An arginine jutted from a helix of bacterial 4a-hydroxytetrahydrobiopterin dehydratase, offering a nanobody both a positive charge and a long stem to lean on. Everything said here about binding was deduced from computed structures, and nothing was measured.

Target: MTDEQITEQLSQLPGWQREKDAITKTFRFSTYMDGIRFVQQVAEQAEKLNHHPDLHIGYCVVTVSSTTHDSGGITYKDFTLARQIETRKRLMTGTDGESLTPSNWGQSPWSK

Starting nanobody: DVQLVESGGGLVQAGGSLRLSCAASGFTIGNAYLYWGRQAPGKGREWVSFIDLLLGKIAYASSVKGRFTISRDNAKNTLYLQMNNLKPEDTALYYCAKEEVKNNQEFFSWGQGTQVTVSS

Co-folded model of the target and the binder:
């Protein structure tokens, strides 16, 4: 993919950034176990797509990094995986039984 | 500029139905993450429903599952919420929201809302 194509795709994915030959996002959770469940969900999507990211698990955070090793860089496979991960996170139920939404839920630009 | 305008609220007796509309402008809804949310007096904002319009994935809050249905009309650039078997607990200001990305940060653009009041 060209740098311009990568930039266009990133503009449509909340919080994803290019880091060298990979696209990367750090996801934050209210509990450690919600992060672990997220890792499980990401792994399941990766298996279905036969395309696997690197996952770094910290305390209540998970960093996902995706590259296409066979191509030596970022491809459309990485962006397909990223969209699936974002949608899957929005469908997840947290430890308290509530669906997990972005951390800024409830904020409004109309509160001004 | 993203704008979301809700309509279709009103006063309805318990057990009744309403269909809310969210007319979108400033973007095409076809690949957006869109939500319905509500806020009752004295409570925080509660999400009600989510749709990924690109992948067609839908989720509902447990309190409304089986009673509310989210849908869309891409030609009218409009999101809908069909609310059936309404309960007094459903009384709230209902609004739609769009996820946006600016400077690699997520935020929500919200409509002004439409009031739904369910009498017992």
């Amino acid at each position: 993919m060209t740098d311009e194509q990568i930039t266009e795709q990133l503009s449509q994915l909340p919080g994803w950034q290019r880091e060298k030959d990979a696209i990367t996002k750090t996801f934050r959770f209210s509990t450690y176990m919600d992060g672990i469940r997220f890792v499980q969900q990401v792994a399941e999507q990766a298996e279905k797509l036969n395309h696997h990211p690197d996952l770094h698990i910290g305390y209540c955070v998970v960093t996902v990094s995706s590259t296409t090793h066979d191509s030596g860089g970022i491809t459309y496979k990485d962006f397909t995986l990223a969209r699936q991960i974002e949608t899957r996170k929005r469908l997840m139920t947290g430890t308290d039984g509530e669906s997990l939404t972005p951390s800024n839920w409830g904020q409004s630009p109309w509160s001004k | 500029d993203v704008q979301l305008v809700e309509s279709g609220g009103g006063l309805v007796q318990a057990g009744g139905s309403l269909r809310l509309s969210c007319a979108a402008s400033g973007f095409t809804i076809g690949n957006a993450y869109l939500y319905w949310g509500r806020q009752a007096p004295g409570k925080g904002r509660e999400w009600v429903s989510f749709i990924d319009l690109l992948l067609g994935k839908i989720a509902y809050a447990s309190s409304v599952k089986g009673r509310f249905t989210i849908s869309r009309d891409n030609a009218k650039n409009t999101l809908y919420l069909q609310m059936n078997n309404l309960k007094p607990e459903d009384t709230a200001l209902y609004y739609c929201a769009k996820e946006e990305v600016k400077n690699n940060q997520e935020f929500f653009s919200w409509g002004q809302g439409t009031q739904v009041t369910v009498s017992s």

Numbering ran sequentially along each chain, without an antibody scheme. That arginine, target Arg90, met binder Tyr33, Phe50, Glu99 and Glu106. The binder's CDR1 and CDR2 loops covered the helix from target Arg83 to Leu91, while CDR3 reached loops around target Pro14 and Trp105. Each candidate was made from the running best and ranked against it, and only improvements were carried forward.

## Candidate 1

The swap p.Asn104Gly removed a CDR3 side chain that grazed target Gly15, Trp16 and Gln17. The predicted affinity equalled that of the running best, or nearly so. Glycine still brushed target Gly15, suggesting that the amide had contributed little.

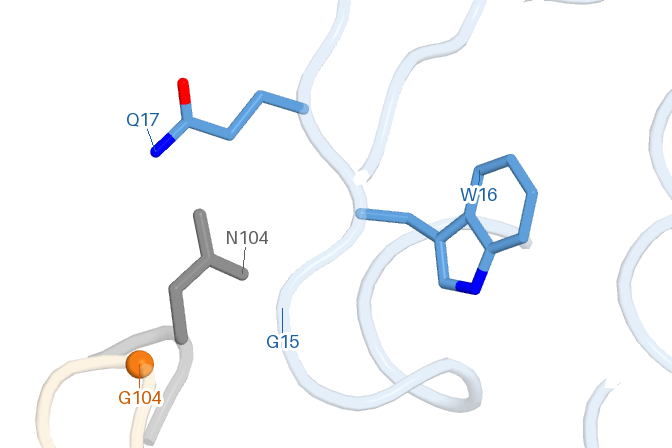
The p.Asn104Gly site, with the old side chain gray, the new residue orange, and target Gly15, Trp16 and Gln17 blue. Throughout, dashed lines are the polar contacts of just the one model drawn; the text follows the consensus of the predictions, so the two can differ.

## Candidate 2

In CDR2, p.Leu55Tyr replaced a leucine resting on target Gln84 and Thr87, and p.Ile58Trp an isoleucine skimming target Leu91. Modelled affinity turned out far lower. No reliable complex emerged; the two large rings may have been hard to fit beside the helix together.

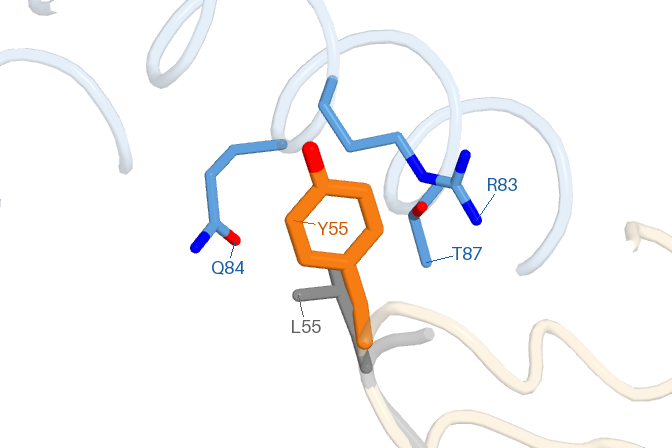
The p.Leu55Tyr swap, overlaid on the earlier pose, beside target Arg83, Gln84 and Thr87.

## Candidate 3

The swaps p.Ile58Thr and p.Phe107Tyr placed hydroxyls at positions in faint contact with target Leu91 and Asn104, respectively. The computed verdict was beneficial, and both were kept. Neither new side chain engaged more closely, but binder Asn104 now lay against target Gly15, hydrogen bonding backbone to backbone. The gain may have been indirect, and neither swap could claim it alone.

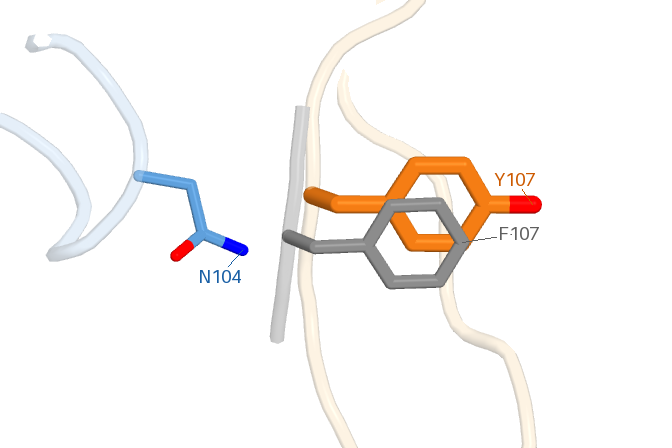
The p.Phe107Tyr swap beside target Asn104.

## Candidate 4

In CDR2, p.Lys57Pro replaced a lysine lying across target Thr87 and Leu91. By prediction, it left the binder holding the target far less tightly. The nanobody could not be placed with confidence. Proline restricts the backbone and lacks an amide hydrogen, which this loop, as it then stood, perhaps could not accommodate.

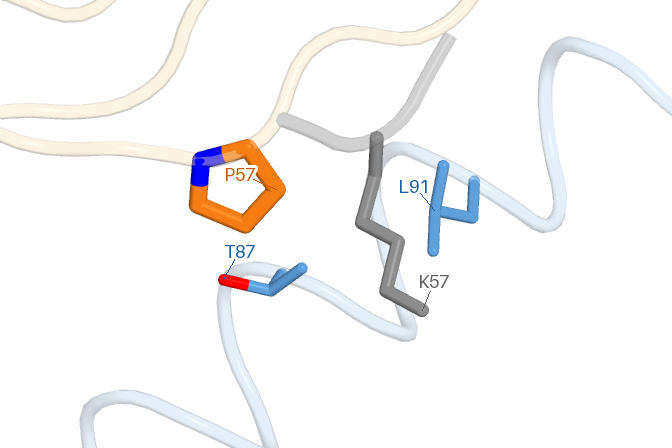
The p.Lys57Pro swap beside target Thr87 and Leu91.

## Candidate 5

Here p.Ala32Gln lengthened a CDR1 residue just within reach of target Arg83, while p.Asn104Leu replaced the asparagine bonded to target Gly15. The expected affinity trailed far behind that of the running best. With no dependable pose, the cause stayed uncertain, though a branched, greasy leucine may have suited the target's polar backbone poorly.

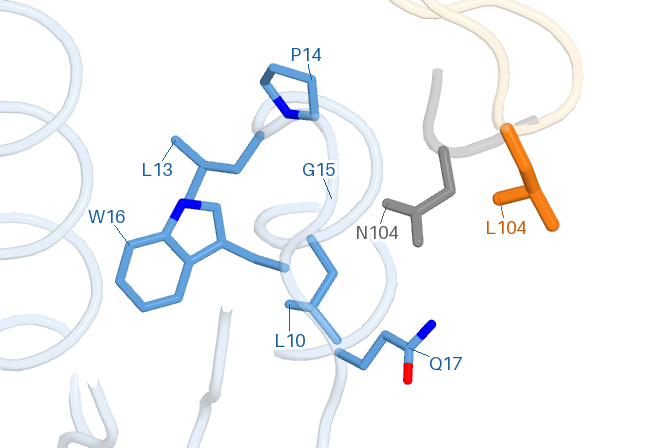
The p.Asn104Leu swap, overlaid on the earlier pose, near target Pro14, Gly15 and Trp16.

## Candidate 6

The swap p.Phe108Asn exchanged a CDR3 ring nestled against target Pro102, Asn104 and Trp105 for a small amide. Predicted affinity turned out lower. The asparagine touched target Trp110 instead, and neighbouring CDR3 residues lost their hold on target Gly15 and Pro102, although binder Trp47 picked up the latter. The ring had probably helped seat the whole loop.

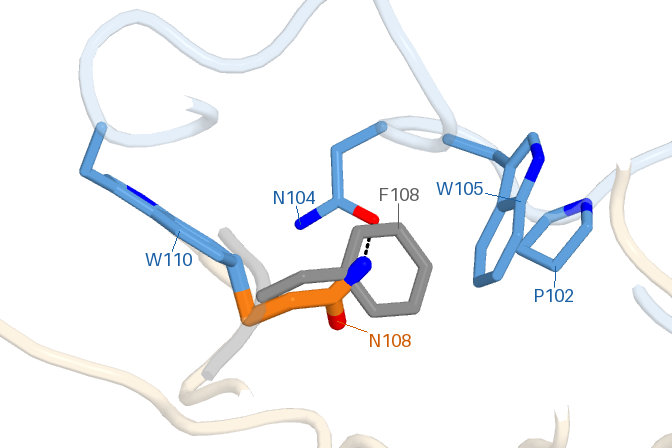
The p.Phe108Asn swap among target Pro102, Asn104, Trp105 and Trp110.

## Candidate 7

Both p.Asn31Asp and p.Leu54Tyr altered partners of target Arg83: the asparagine made a backbone hydrogen bond, and the leucine pressed against it. The modelled verdict was strongly detrimental. No trustworthy arrangement remained to explain it. An acid near arginine looks attractive, but the bulkier tyrosine may have crowded that spot.

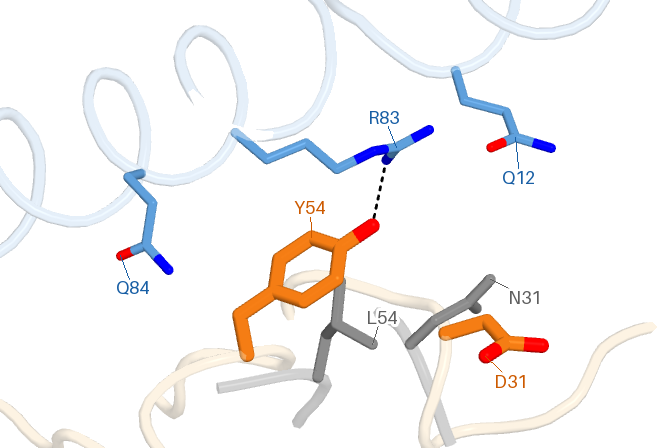
The p.Asn31Asp and p.Leu54Tyr swaps with target Gln12, Arg83 and Gln84.

## Candidate 8

The swaps p.Tyr35Ser and p.Phe108Thr replaced rings that both met target Pro102 and Trp105, the phenylalanine also reaching target Asn104. They were predicted to leave the binder attached far less tightly. The complex was poorly defined, plausibly because short polar side chains could not cover the flat, nonpolar faces of proline and tryptophan.

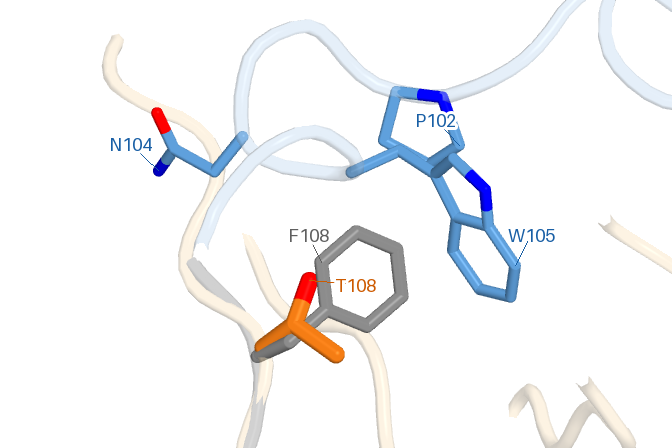
The p.Phe108Thr swap, overlaid on the earlier pose, with target Pro102, Asn104 and Trp105.

## Candidate 9

Within CDR3, p.Val101Leu enlarged a residue sitting on target Pro14, and p.Phe108Leu removed the ring against target Pro102, Asn104 and Trp105. The computed affinity fell far short of that of the running best. No pose was convincing. Since both positions stayed hydrophobic, shape seemed to matter at one or both.

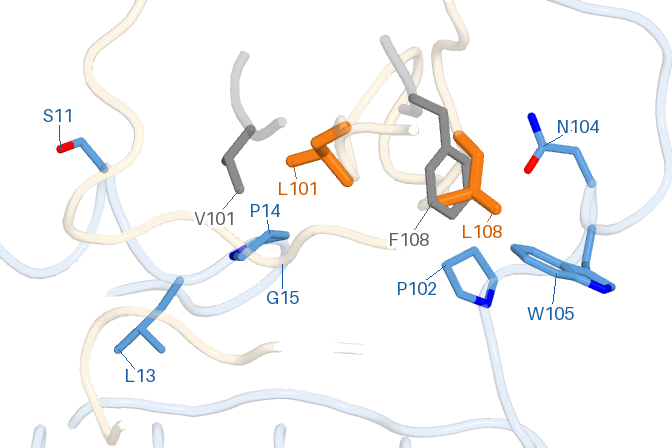
The p.Val101Leu and p.Phe108Leu swaps with target Pro14, Pro102, Asn104 and Trp105.

## Candidate 10

The swap p.Asp52Ser removed a carboxylate that formed a salt bridge with target Arg83 and a hydrogen bond with Thr87; p.Leu54Ser shortened the leucine flanking that arginine. Expected affinity turned out much lower. The binder found no reliable seat, probably because the arginine lost its countercharge and nonpolar cover together.

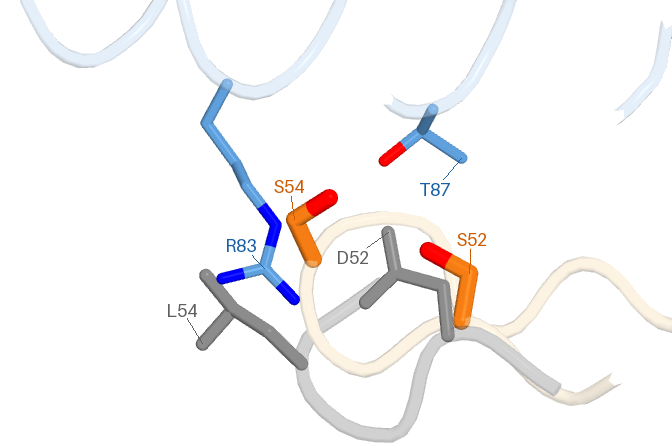
The p.Asp52Ser and p.Leu54Ser swaps, overlaid on the earlier pose, beside target Arg83 and Thr87.

## Candidate 11

The swap p.Leu53Gly, at a CDR2 position without lasting target contact, accompanied p.Lys57Pro, at the lysine against target Thr87 and Leu91. The predicted verdict was beneficial, and both entered the running best.

The pose shifted, with proline resting on target Leu91 and glycine making no consistent contact. Binder Phe108 and Trp110 gained contact with target Trp110, while binder Glu106 and Phe108 left target Pro102. Because proline alone had fared badly in the same background, glycine evidently made the difference, perhaps by giving the loop freedom to absorb a rigid residue.

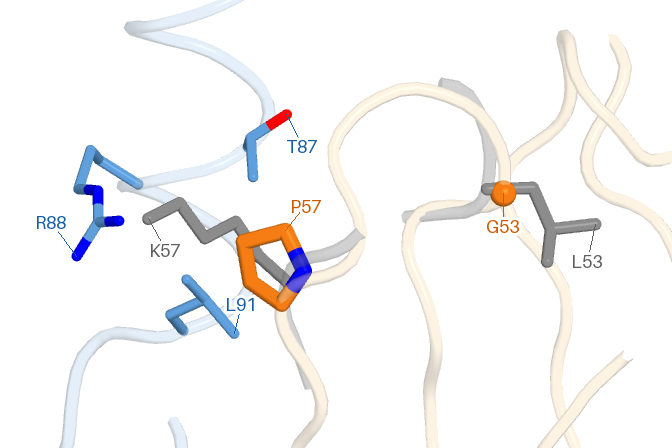
The p.Leu53Gly and p.Lys57Pro swaps with target Thr87, Arg88 and Leu91.

## Candidate 12

Next, p.Val101Leu changed a valine now spanning target Ser11 to Pro14, and p.Phe108His a ring now against target Ser108 and Trp110. In the model, they left the binder gripping less tightly. Leucine lost target Ser11, and binder Asn104 sat less snugly on target Gly15. Histidine met target Pro102 and hydrogen bonded to target Asn104, so a flat ring perhaps preserved some fit. Neither swap could be blamed separately.

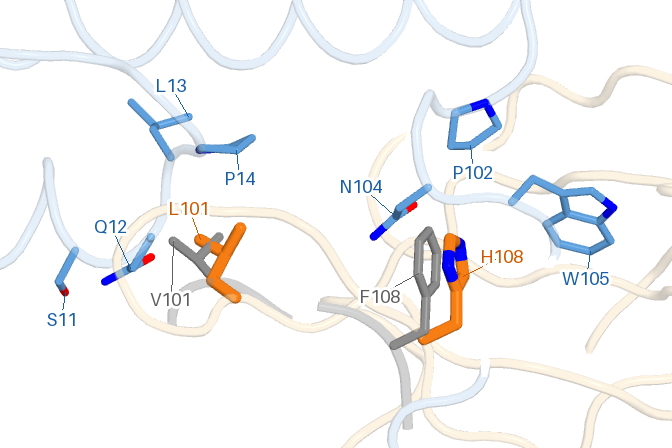
The p.Val101Leu and p.Phe108His swaps with target Ser11 to Pro14, Pro102 and Asn104.

## Candidate 13

The swap p.Asn104Arg put a long, charged side chain where asparagine lay bonded to target Gly15. The modelled affinity roughly matched that of the running best. Arginine kept the backbone bond and added a hydrogen bond to the backbone of target Trp16. Elsewhere, contacts gained around target Pro102 may have been offset by those lost at target Trp110.

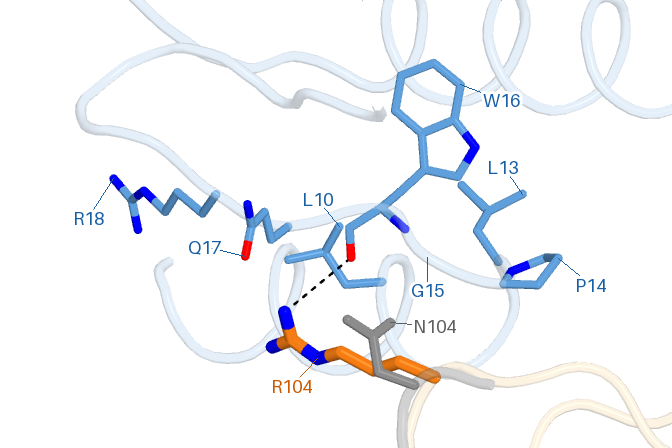
The p.Asn104Arg swap near target Gly15, Trp16, Gln17 and Arg18.

## Candidate 14

In CDR3, p.Tyr107Ala trimmed a ring that had no stable target partner. Computed affinity turned out higher, and alanine was carried forward. The pose moved, alanine only grazed target Asn104, and binder Phe108 left target Trp110. These contacts did not explain the gain; shedding unused bulk may have let the loop settle.

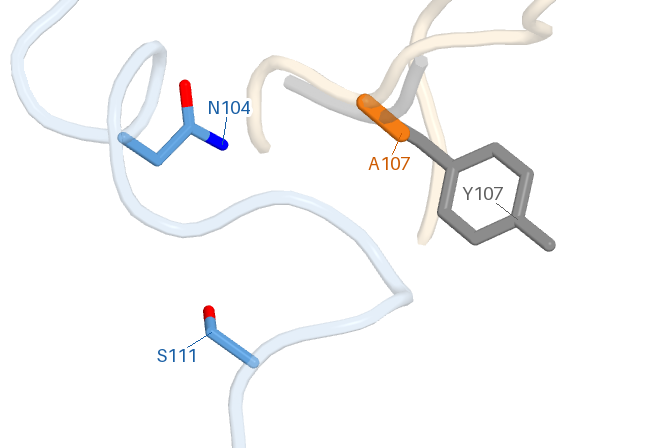
The p.Tyr107Ala swap with target Asn104 and Ser111.

## Candidate 15

The swap p.Pro57Ile replaced the proline now on target Thr87 and Leu91, and p.Asn104Gly removed the side chain against target Gly15. The predicted verdict was detrimental. Isoleucine kept the proline's partners, while glycine retained only the bond between backbones. Both swaps loosened the chain, so added flexibility was a plausible cost.

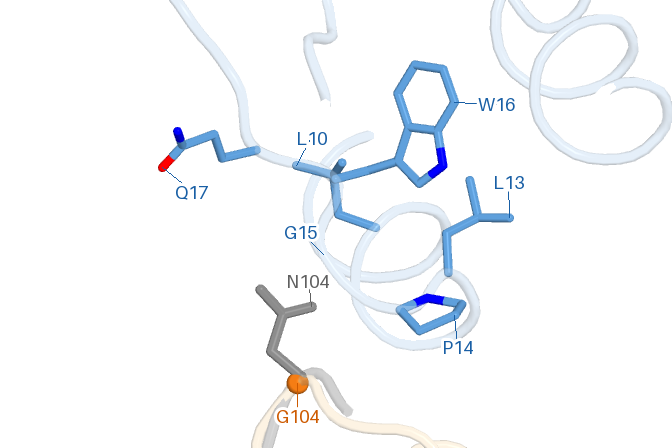
The p.Asn104Gly swap near target Pro14, Gly15 and Trp16.

## Candidate 16

Here p.Phe50Ile replaced a ring covering target Arg90 and Leu91. Alongside it, p.Glu106Arg reversed a charge paired with target Arg90 but close to Glu86, at a residue also touching target Pro14, Pro102 and Asn104. The pair was expected to leave the binder bound far less tightly.

In a shifted pose, isoleucine met target Leu100, and the new arginine lay on target Thr87, near Arg90. Trading a salt bridge for repulsion probably hurt, as may the loss of aromatic cover.

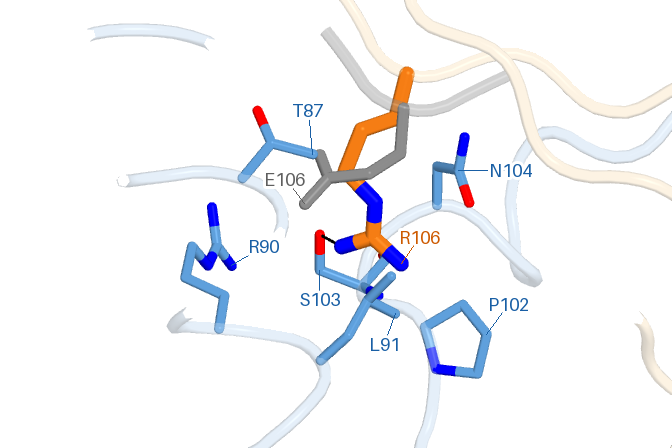
The p.Glu106Arg swap, with the old binder overlaid on the new pose, near target Thr87, Arg90 and Pro102.

## Candidate 17

In CDR2, p.Leu55Phe enlarged a residue touching target Gln84, and p.Thr58Ser trimmed one skirting target Leu91. The predicted affinity was about level with that of the running best. Phenylalanine additionally reached target Arg83, while serine stayed marginal, suggesting some latitude at this edge.

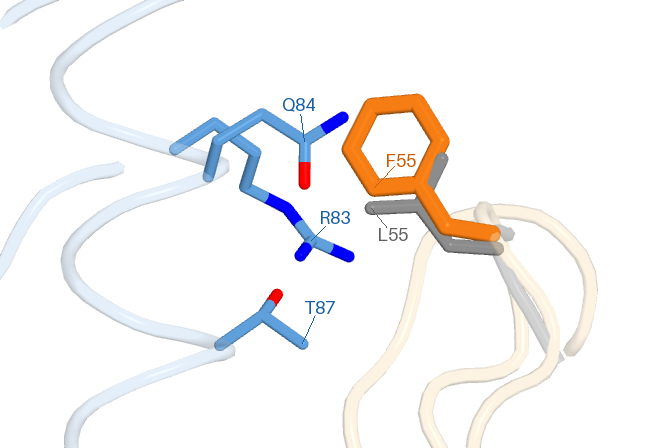
The p.Leu55Phe swap beside target Arg83, Gln84 and Thr87.

## Candidate 18

The swap p.Asp52Tyr replaced the acid holding target Arg83 and Thr87, and p.Asn104Leu the asparagine on target Gly15. Modelled affinity turned out far lower. No credible complex formed. A bulky, neutral ring could not supply the salt bridge, a likely cause, though leucine may have contributed.

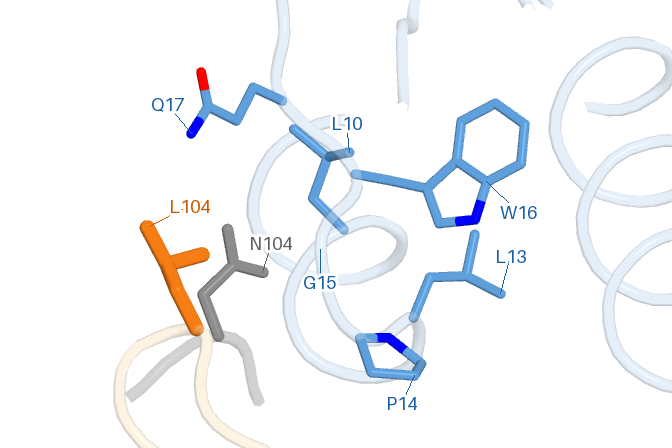
The p.Asn104Leu swap, overlaid on the earlier pose, beside target Gly15, Trp16 and Gln17.

## The overall best

Candidate 14 ranked highest, with predicted binding far better than the start's. It carried p.Leu53Gly, p.Lys57Pro, p.Ile58Thr and, by way of tyrosine, p.Phe107Ala.

Final nanobody: DVQLVESGGGLVQAGGSLRLSCAASGFTIGNAYLYWGRQAPGKGREWVSFIDGLLGPTAYASSVKGRFTISRDNAKNTLYLQMNNLKPEDTALYYCAKEEVKNNQEAFSWGQGTQVTVSS

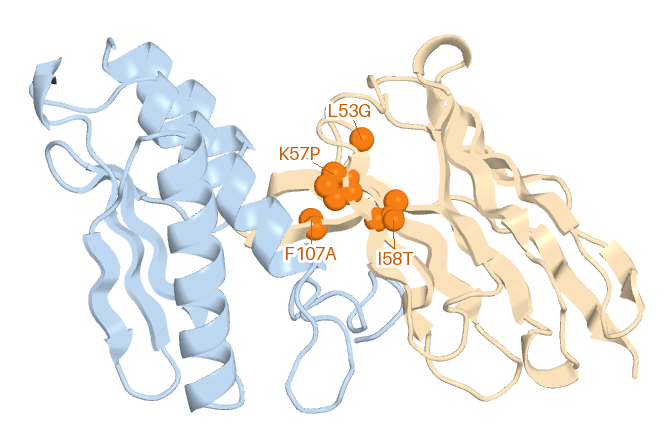
The whole final complex, with the target pale blue, the binder pale orange, and side chains differing from the start as orange spheres.

## What the target wanted

The predictions favored acids facing the helix's arginines, with nonpolar cover alongside. Binder Asp52 and Leu54 served target Arg83; binder Glu99, Glu106 and Phe50 served target Arg90; and binder Tyr33, never varied, spanned both. At the target's loops, they favored binder Tyr35 and Phe108 as aromatic partners for target Trp105, a compact Val101 on target Pro14, and a backbone hydrogen bond from binder position 104 to target Gly15.

Predicted gains lay around that core: binder Gly53 together with Pro57, a small residue at 107, and possibly threonine at 58. The predictions argued against Pro57 without Gly53 and against losing the ring at 108. On the less certain evidence of paired swaps, they also disfavored removing the acid at 52, a positive charge at 106, and leucine at 101 or 104.